Editing a minibinder against a HigA family antidote protein

The binder covered a mostly helical surface of an addiction module antidote protein of the HigA family, from Enterobacteriaceae. Aliphatic and aromatic side chains lined this surface, with polar and charged groups scattered among them.

Target sequence: MKVNELAELLHIHRNSVSTLINNNRKLTTEMAFRLAKVFDTTVDFWLNLQAAVDLWEVENNMRTQEELGRIETVAEYLARREERAKKVA

Starting binder, 92 residues: SNIYLALALHESAMEYLEALAEGNVPDEAAERSFRILLAFAEAVRAKRNGGSELSEEAEEAIEDLIEQASEEYGVPEDEAREEFEELVEEAQ

Backbone model:
């Protein structure tokens, strides 16, 4: 099988590929359905593959991890708010 | 358990799709990525059909994927092979 035959099976051509993957090199949900059809896999497989990449990227992004470290939980916020309310009472 | 084969397979999918968008077909990287995707599909069908024998071309492409994951992420090749089998199980 030649490279362009797979593109024909996916029902894609050169100028439509950019809508099926985005500028951040992500498989779109529509591309996941096309890949699942052509390769006779579950759609969930391709969606989970993309999710694994997305998780890896967030976990390995130092700037994002630093920002997440500055976010307090709802529980932390409510405790802080309750302490402030006790001082006013 | 391990996500390195998933990352490598995703990279192969992106390399192929990007080459199509750029009109760089055939080129060596696009051809390699294409063969890896076809080999993965063959392995899924083989697993579904009771472990049918893979073509020589598919076996070579699977080894290329394993080597890619090992080189890029530092995973031992024996672990990468186990991850490949897990991906095939998940995909069928």
């Amino acid at each position: 099988m030649k490279v362009n035959e797979l593109a024909e099976l996916l029902h894609i051509h050169r100028n439509s590929v950019s809508t099926l993957i985005n500028n951040n090199r992500k498989l779109t949900t529509e591309m996941a359905f096309r890949l699942a059809k052509v390769f006779d896999t579950t759609v969930d497989f391709w969606l989970n593959l993309q999710a694994a990449v997305d998780l890896w990227e967030v976990e390995n992004n130092m700037r994002t991890q630093e920002e997440l470290g500055r976010i307090e939980t709802v529980a932390e916020y409510l405790a802080r708010r309750e302490e402030r309310a006790k001082k006013v009472a | 358990s391990n996500i390195y084969l998933a990352l490598a397979l995703h990279e192969s999918a992106m390399e192929y799709l990007e080459a199509l968008a750029e009109g760089n077909v055939p080129d060596e990287a696009a051809e390699r990525s294409f063969r890896i995707l076809l080999a993965f599909a063959e392995a899924v069908r083989a697993k579904r059909n009771g472990g049918s024998e893979l073509s020589e071309e598919a076996e070579e492409a699977i080894e290329d994927l394993i080597e890619q994951a090992s080189e890029e992420y530092g995973v031992p090749e024996d672990e990468a092979r186990e991850e490949f089998e897990e991906l095939v199980e998940e995909a069928q």

All structures and effects described here came from computational prediction, and none was confirmed by experiment. Each mutant was built from, and compared with, the best design so far, called the incumbent.

The first mutant had tyrosine in place of the binder's Met14 and aspartate in place of Leu87. The predicted effect on binding was a large reduction. Met14 had rested against the target's Ile21, Arg25 and Leu27, and Leu87 against its Phe45. The mutant could not be placed reliably on the target. A charge beside the phenylalanine ring was plausibly costly, though either edit could have been responsible.

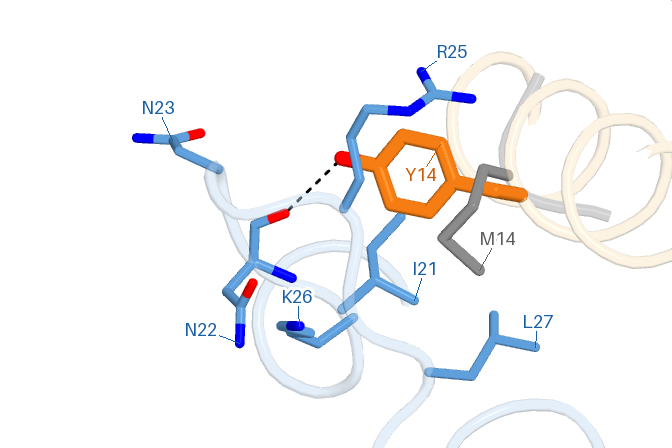
Tyrosine in place of Met14 near the target's Ile21, Arg25 and Leu27, with the old side chain gray, the new one orange and target residues blue. In every panel, a dashed line is a polar contact in that particular model; the discussion ignores those that don't recur across predictions.

Leucine in place of the binder's His10, with glutamine in place of Met14, rendered it far less sticky in the model. His10 had lain against the target's Leu27, Leu49, Gln50 and Val53, hydrogen bonding to Gln50. Leucine cannot form that bond, and glutamine brought a polar amide to a largely greasy spot. With no trustworthy bound structure, both explanations remained conjecture.

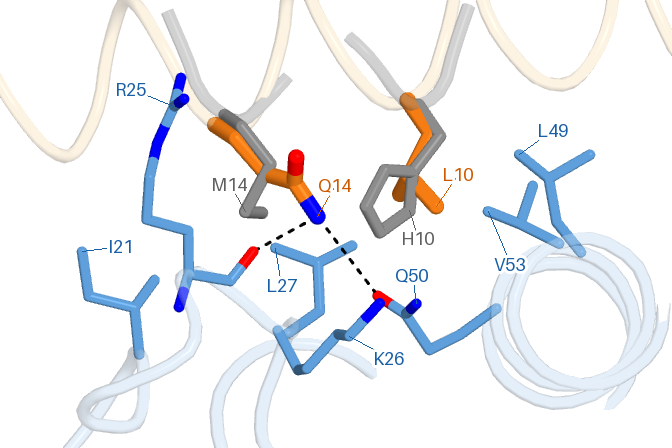
Leucine in place of His10 and glutamine in place of Met14, with the target's Ile21, Arg25, Leu27, Leu49, Gln50 and Val53.

Modeling suggested that, with isoleucine in place of Leu7 and methionine in place of Ala91, the binder lost affinity. Ile7 kept the target's Trp56 but no longer reached its Val53. Ala91 had sat against the target's Thr41 and Phe45, with a backbone hydrogen bond to Thr42, whereas Met91 met Asn48 and Leu49 instead. Contacts also changed along the binder's first two helices, suggesting that it had shifted on the target.

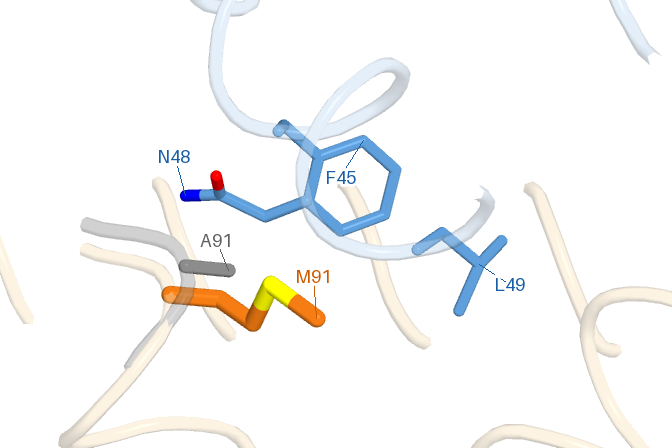
Methionine in place of Ala91 near the target's Phe45, Asn48 and Leu49, with the old binder overlaid on the new pose.

With leucine in place of Val25, in a binder loop, predicted binding appeared enhanced. Valine had leaned on the target's Val3, while leucine only grazed Val3 and Asn4. Nearby, however, the binder's Leu20 gained contact with the target's Arg14 and Val17, so the longer side chain may have helped by reseating the end of the first helix. This mutant became the incumbent.

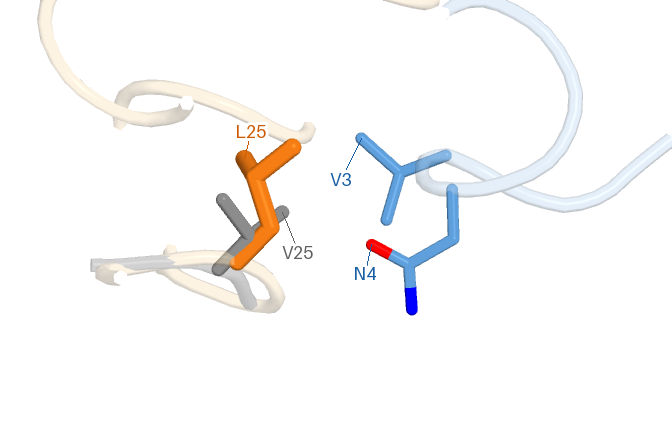
Leucine in place of Val25, beside the target's Val3 and Asn4.

Arginine in place of the binder's Ile3, with glycine in place of Ala41, was predicted to bind more tightly than the incumbent. Arg3 kept the target's Ala52 but gave up its Trp56, and Gly41 only brushed its Phe39, where alanine had nestled. The binder's Val44 gained the target's Thr41, while its Arg48 lost a salt bridge to the target's Asp40. Removing a methyl group perhaps let the second helix settle, but the contacts did not clearly explain the gain. Both edits were carried forward.

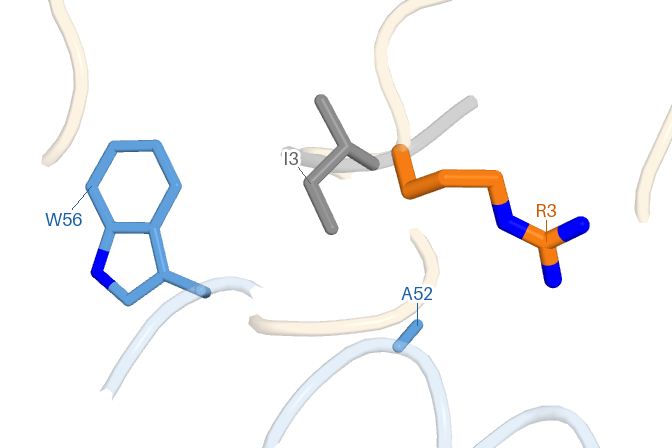
Arginine in place of Ile3, near the target's Ala52 and Trp56.

Isoleucine in place of the binder's Met14, with glutamate in place of Pro26, seemed favorable to binding in the model. Ile14 met the same target residues as methionine: Ile21, Arg25 and Leu27. Pro26 had skimmed the target's Val3, and Glu26 made no lasting contact. A stiffer, branched hydrocarbon may have fitted position 14 better, although neither edit was tested alone. Both passed into the new incumbent.

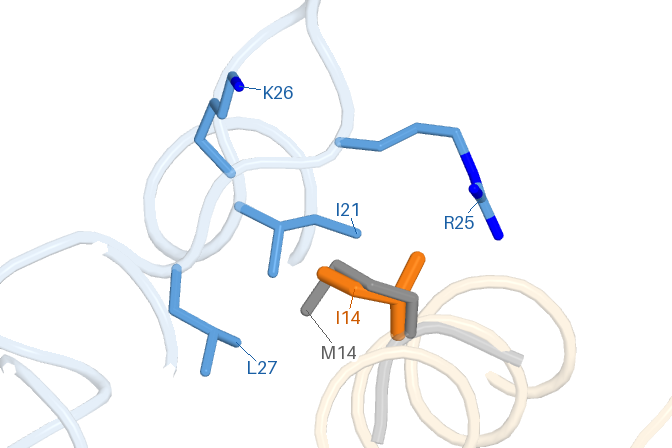
Isoleucine in place of Met14, with the target's Ile21, Arg25, Lys26 and Leu27.

The next mutant had valine in place of both Glu31 and Leu38 in the binder's second helix. The computed effect was neutral, and the incumbent stayed. Glu31 had scarcely reached the target's Val3, and Val31 made no consistent contact. Val38 still met the target's Met1, suggesting that a smaller hydrophobic side chain sufficed there.

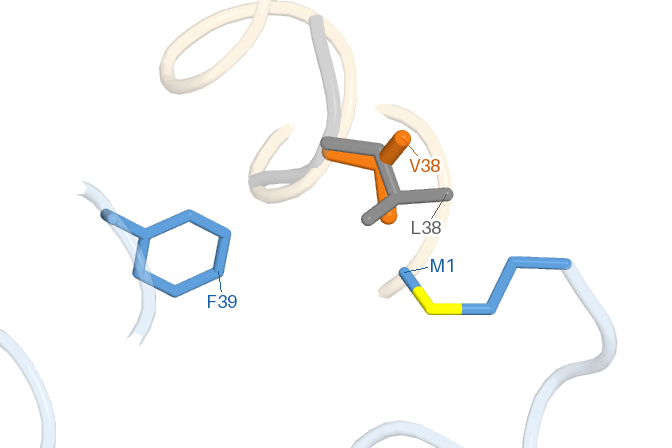
Valine in place of Leu38, near the target's Met1 and Phe39.

Lysine in place of the binder's Arg48 left it no more or less sticky in the model, and was not kept. Arginine had lain against the target's Asp40 and hydrogen bonded to its backbone. Lysine preserved that bond and added a salt bridge, so one long, positive side chain apparently served as well as the other.

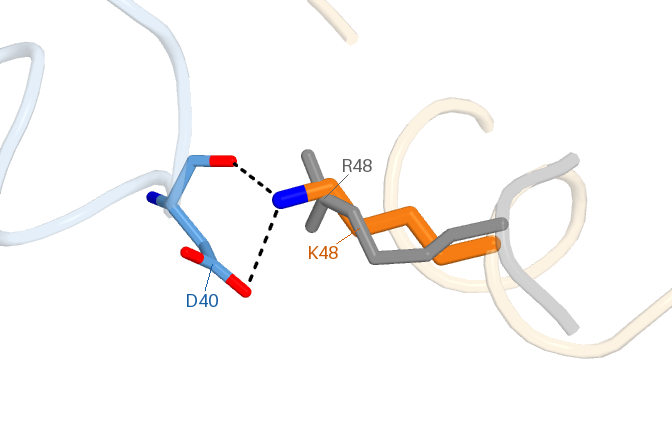
Lysine in place of Arg48, beside the target's Asp40.

With tyrosine in place of Ile14 and glutamine in place of Leu38, the binder lost predicted affinity. Tyr14 kept isoleucine's partners and added a hydrogen bond to the backbone of the target's Asn22, while Gln38 still touched its Met1. However, the binder's Glu11 lost its salt bridge to the target's Arg25, and its Glu18 no longer lay against that arginine. The binder's Ala21 also lost a backbone hydrogen bond to the target's Arg14. The bulky ring may have disturbed more than its new bond repaid, though glutamine could have contributed.

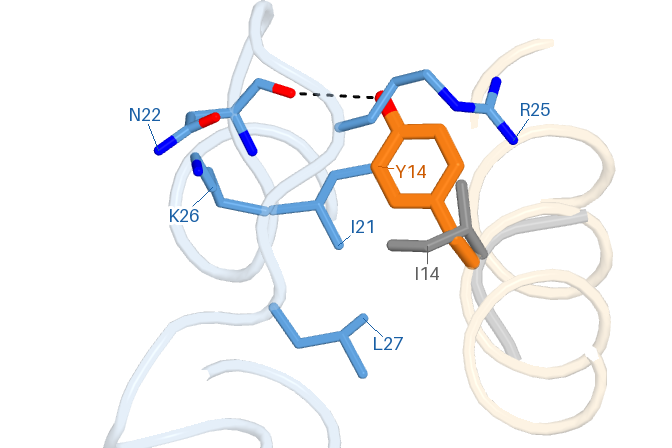
Tyrosine in place of Ile14, with the target's Ile21, Asn22, Arg25 and Leu27.

With leucine in place of the binder's His10 and serine in place of Ala19, modeled binding appeared diminished. Leu10 touched the same target residues as histidine, but the hydrogen bond to Gln50 was gone, as was the bond from the binder's Ala21 to the target's Arg14. Position 19 made no regular contact either way. Both mutants carrying Leu10 had fared poorly, hinting that this site needed a polar group, though serine could also have weakened the helix.

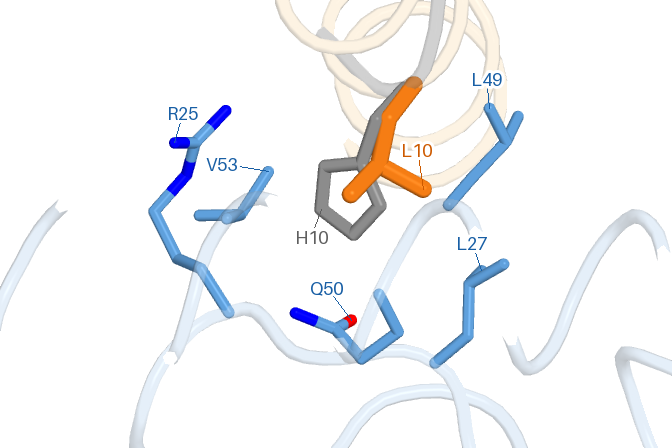
Leucine in place of His10, among the target's Leu27, Leu49, Gln50 and Val53.

Alanine in place of the binder's Arg45 was probably indistinguishable from the incumbent in predicted binding, and was set aside. Arginine had only grazed the target's Asp40, and alanine made no stable contact. Salt bridges appeared from the binder's Arg3 and Arg48 to the target's Glu59 and Asp40, respectively, while other contacts lapsed. Position 45 seemed peripheral.

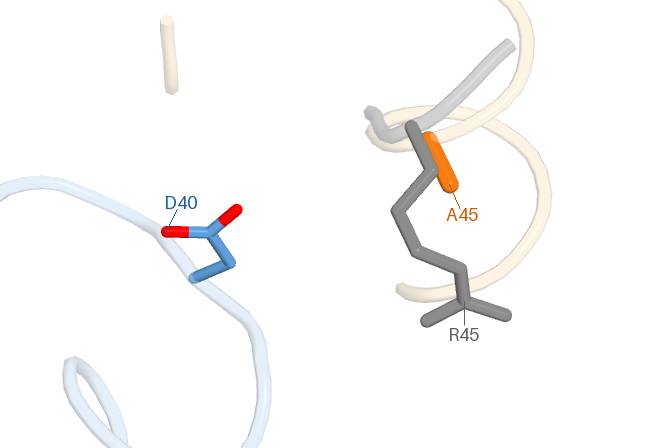
Alanine in place of Arg45, near the target's Asp40.

Tryptophan in place of the binder's Glu11, with leucine in place of Tyr16, seemed strongly unfavorable in the model. Trp11 lay against the target's Arg25 but could not replace the salt bridge. Leu16 still touched the target's Val3 and Leu6 but lacked tyrosine's hydrogen bonds to the backbone of Val3 and Ala7. The binder's Leu20 also slipped off the target's Arg14 and Val17. Greasy contact apparently could not substitute for these polar anchors, whose separate worth remained unknown.

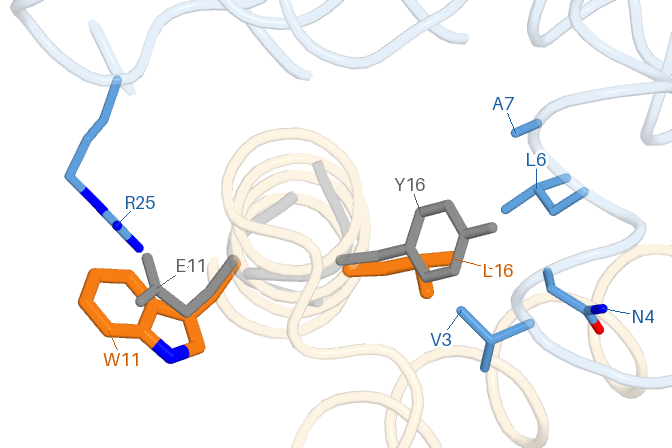
Leucine in place of Tyr16 and tryptophan in place of Glu11, with the target's Val3, Leu6, Ala7 and Arg25.

The predicted effect of serine in place of the binder's Ala91 was neutral, leaving the incumbent unchanged. Serine kept the target's Thr41 and Phase-neighboring Phe45, and made a backbone hydrogen bond to its Thr42, as the starting alanine had. Unlike methionine earlier, it stayed in this niche, consistent with a preference for small side chains.

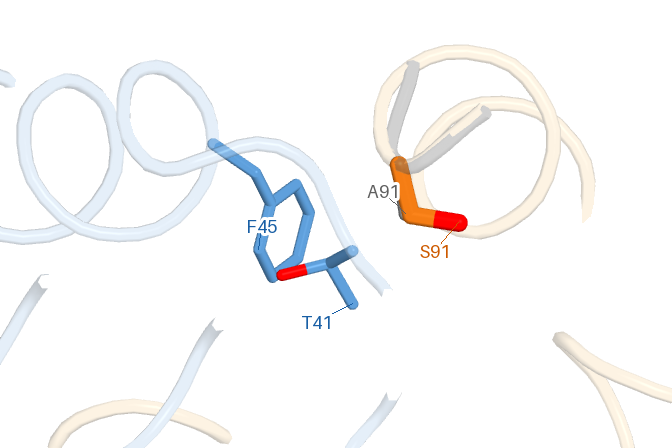
Serine in place of Ala91, against the target's Thr41 and Phe45.

Lysine in place of the binder's Phe40, with leucine in place of Gly41, rendered it much less sticky in the prediction. Phe40 had rested on the target's Phe45, a contact lysine abandoned. Leu41 reached the target's Phe39, Phe45 and Trp46, but the binder's Val44 lost the target's Thr41, and contacts around the end of the first helix lapsed too. Leucine may have wedged the proteins apart, compounding the loss of the aromatic ring.

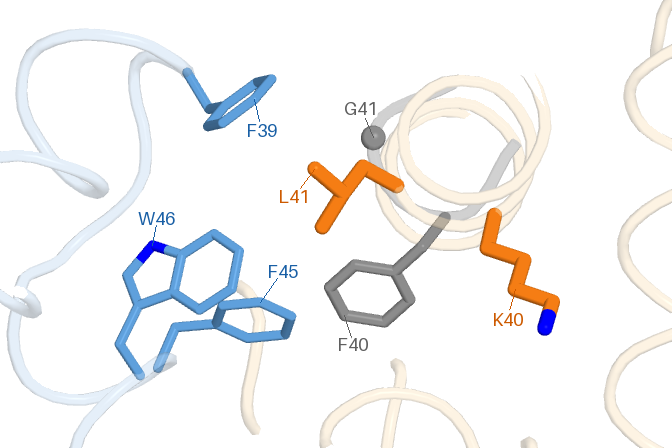
Leucine in place of Gly41 and lysine in place of Phe40 near the target's Phe39, Phe45 and Trp46, with the old binder overlaid on the new pose.

Modeling suggested that, with isoleucine in place of Tyr16 and alanine in place of Leu17, the binder lost affinity. Ile16 made no hydrogen bonds to the target and hardly reached its Val3 and Leu6. Ala17 kept the target's Met31 but lost its Ile21, and the binder's Leu20 again left the target's Arg14 and Val17. Shrinking adjacent side chains probably left this stretch underfilled.

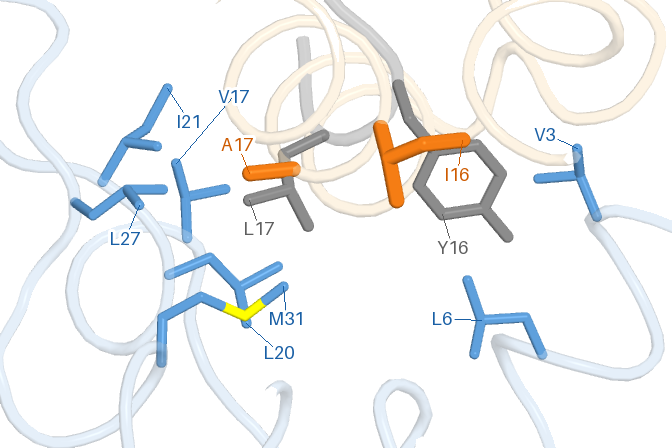
Alanine in place of Leu17 and isoleucine in place of Tyr16, with the target's Val3, Leu6, Ile21 and Met31.

With histidine in place of the binder's Arg48 and aspartate in place of Glu90, predicted binding appeared unaffected. His48 let go of the target's Asp40, and the shorter Asp90 only skirted its Thr42 and Phe45, where glutamate had lain on Phe45. The binder's Arg3 gained a salt bridge to the target's Glu59. The lost contacts seemed dispensable or compensated, and the incumbent stayed.

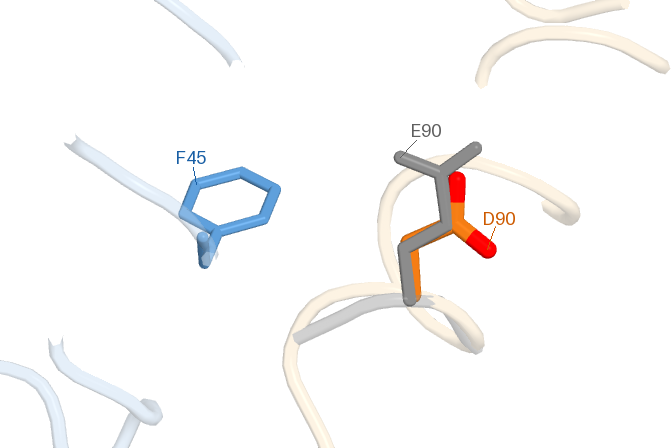
Aspartate in place of Glu90, beside the target's Phe45.

The best design overall therefore carried Arg3, Ile14, Leu25, Glu26 and Gly41. It was predicted to bind far better than the starting binder, with a confidently modeled interface.

Final binder: SNRYLALALHESAIEYLEALAEGNLEDEAAERSFRILLAFGEAVRAKRNGGSELSEEAEEAIEDLIEQASEEYGVPEDEAREEFEELVEEAQ

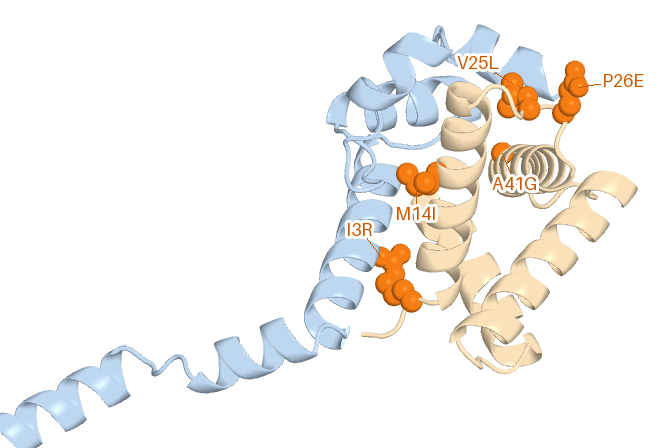
The whole final complex, with the target pale blue, the binder pale orange and side chains that differ from the start shown as orange spheres.

The predictions favored a first binder helix that combined hydrophobic fit with polar anchors: His10 bonded to the target's Gln50, Glu11 and Glu18 paired with its Arg25, and Tyr16 bonded to its backbone. Around them, they favored aliphatic side chains at binder positions 7, 14, 17, 20 and 25. The target's Phe45 was best covered by the binder's Phe40 and Leu87, with small residues at binder positions 41 and 91. Binder positions 31, 38, 45, 48 and 90 tolerated some change. Although paired edits blurred individual blame, the predictions argued against trading polar anchors for hydrocarbon, putting charge at binder positions 40 or 87, shrinking positions 16 and 17, and adding bulk at 14, 41 or 91.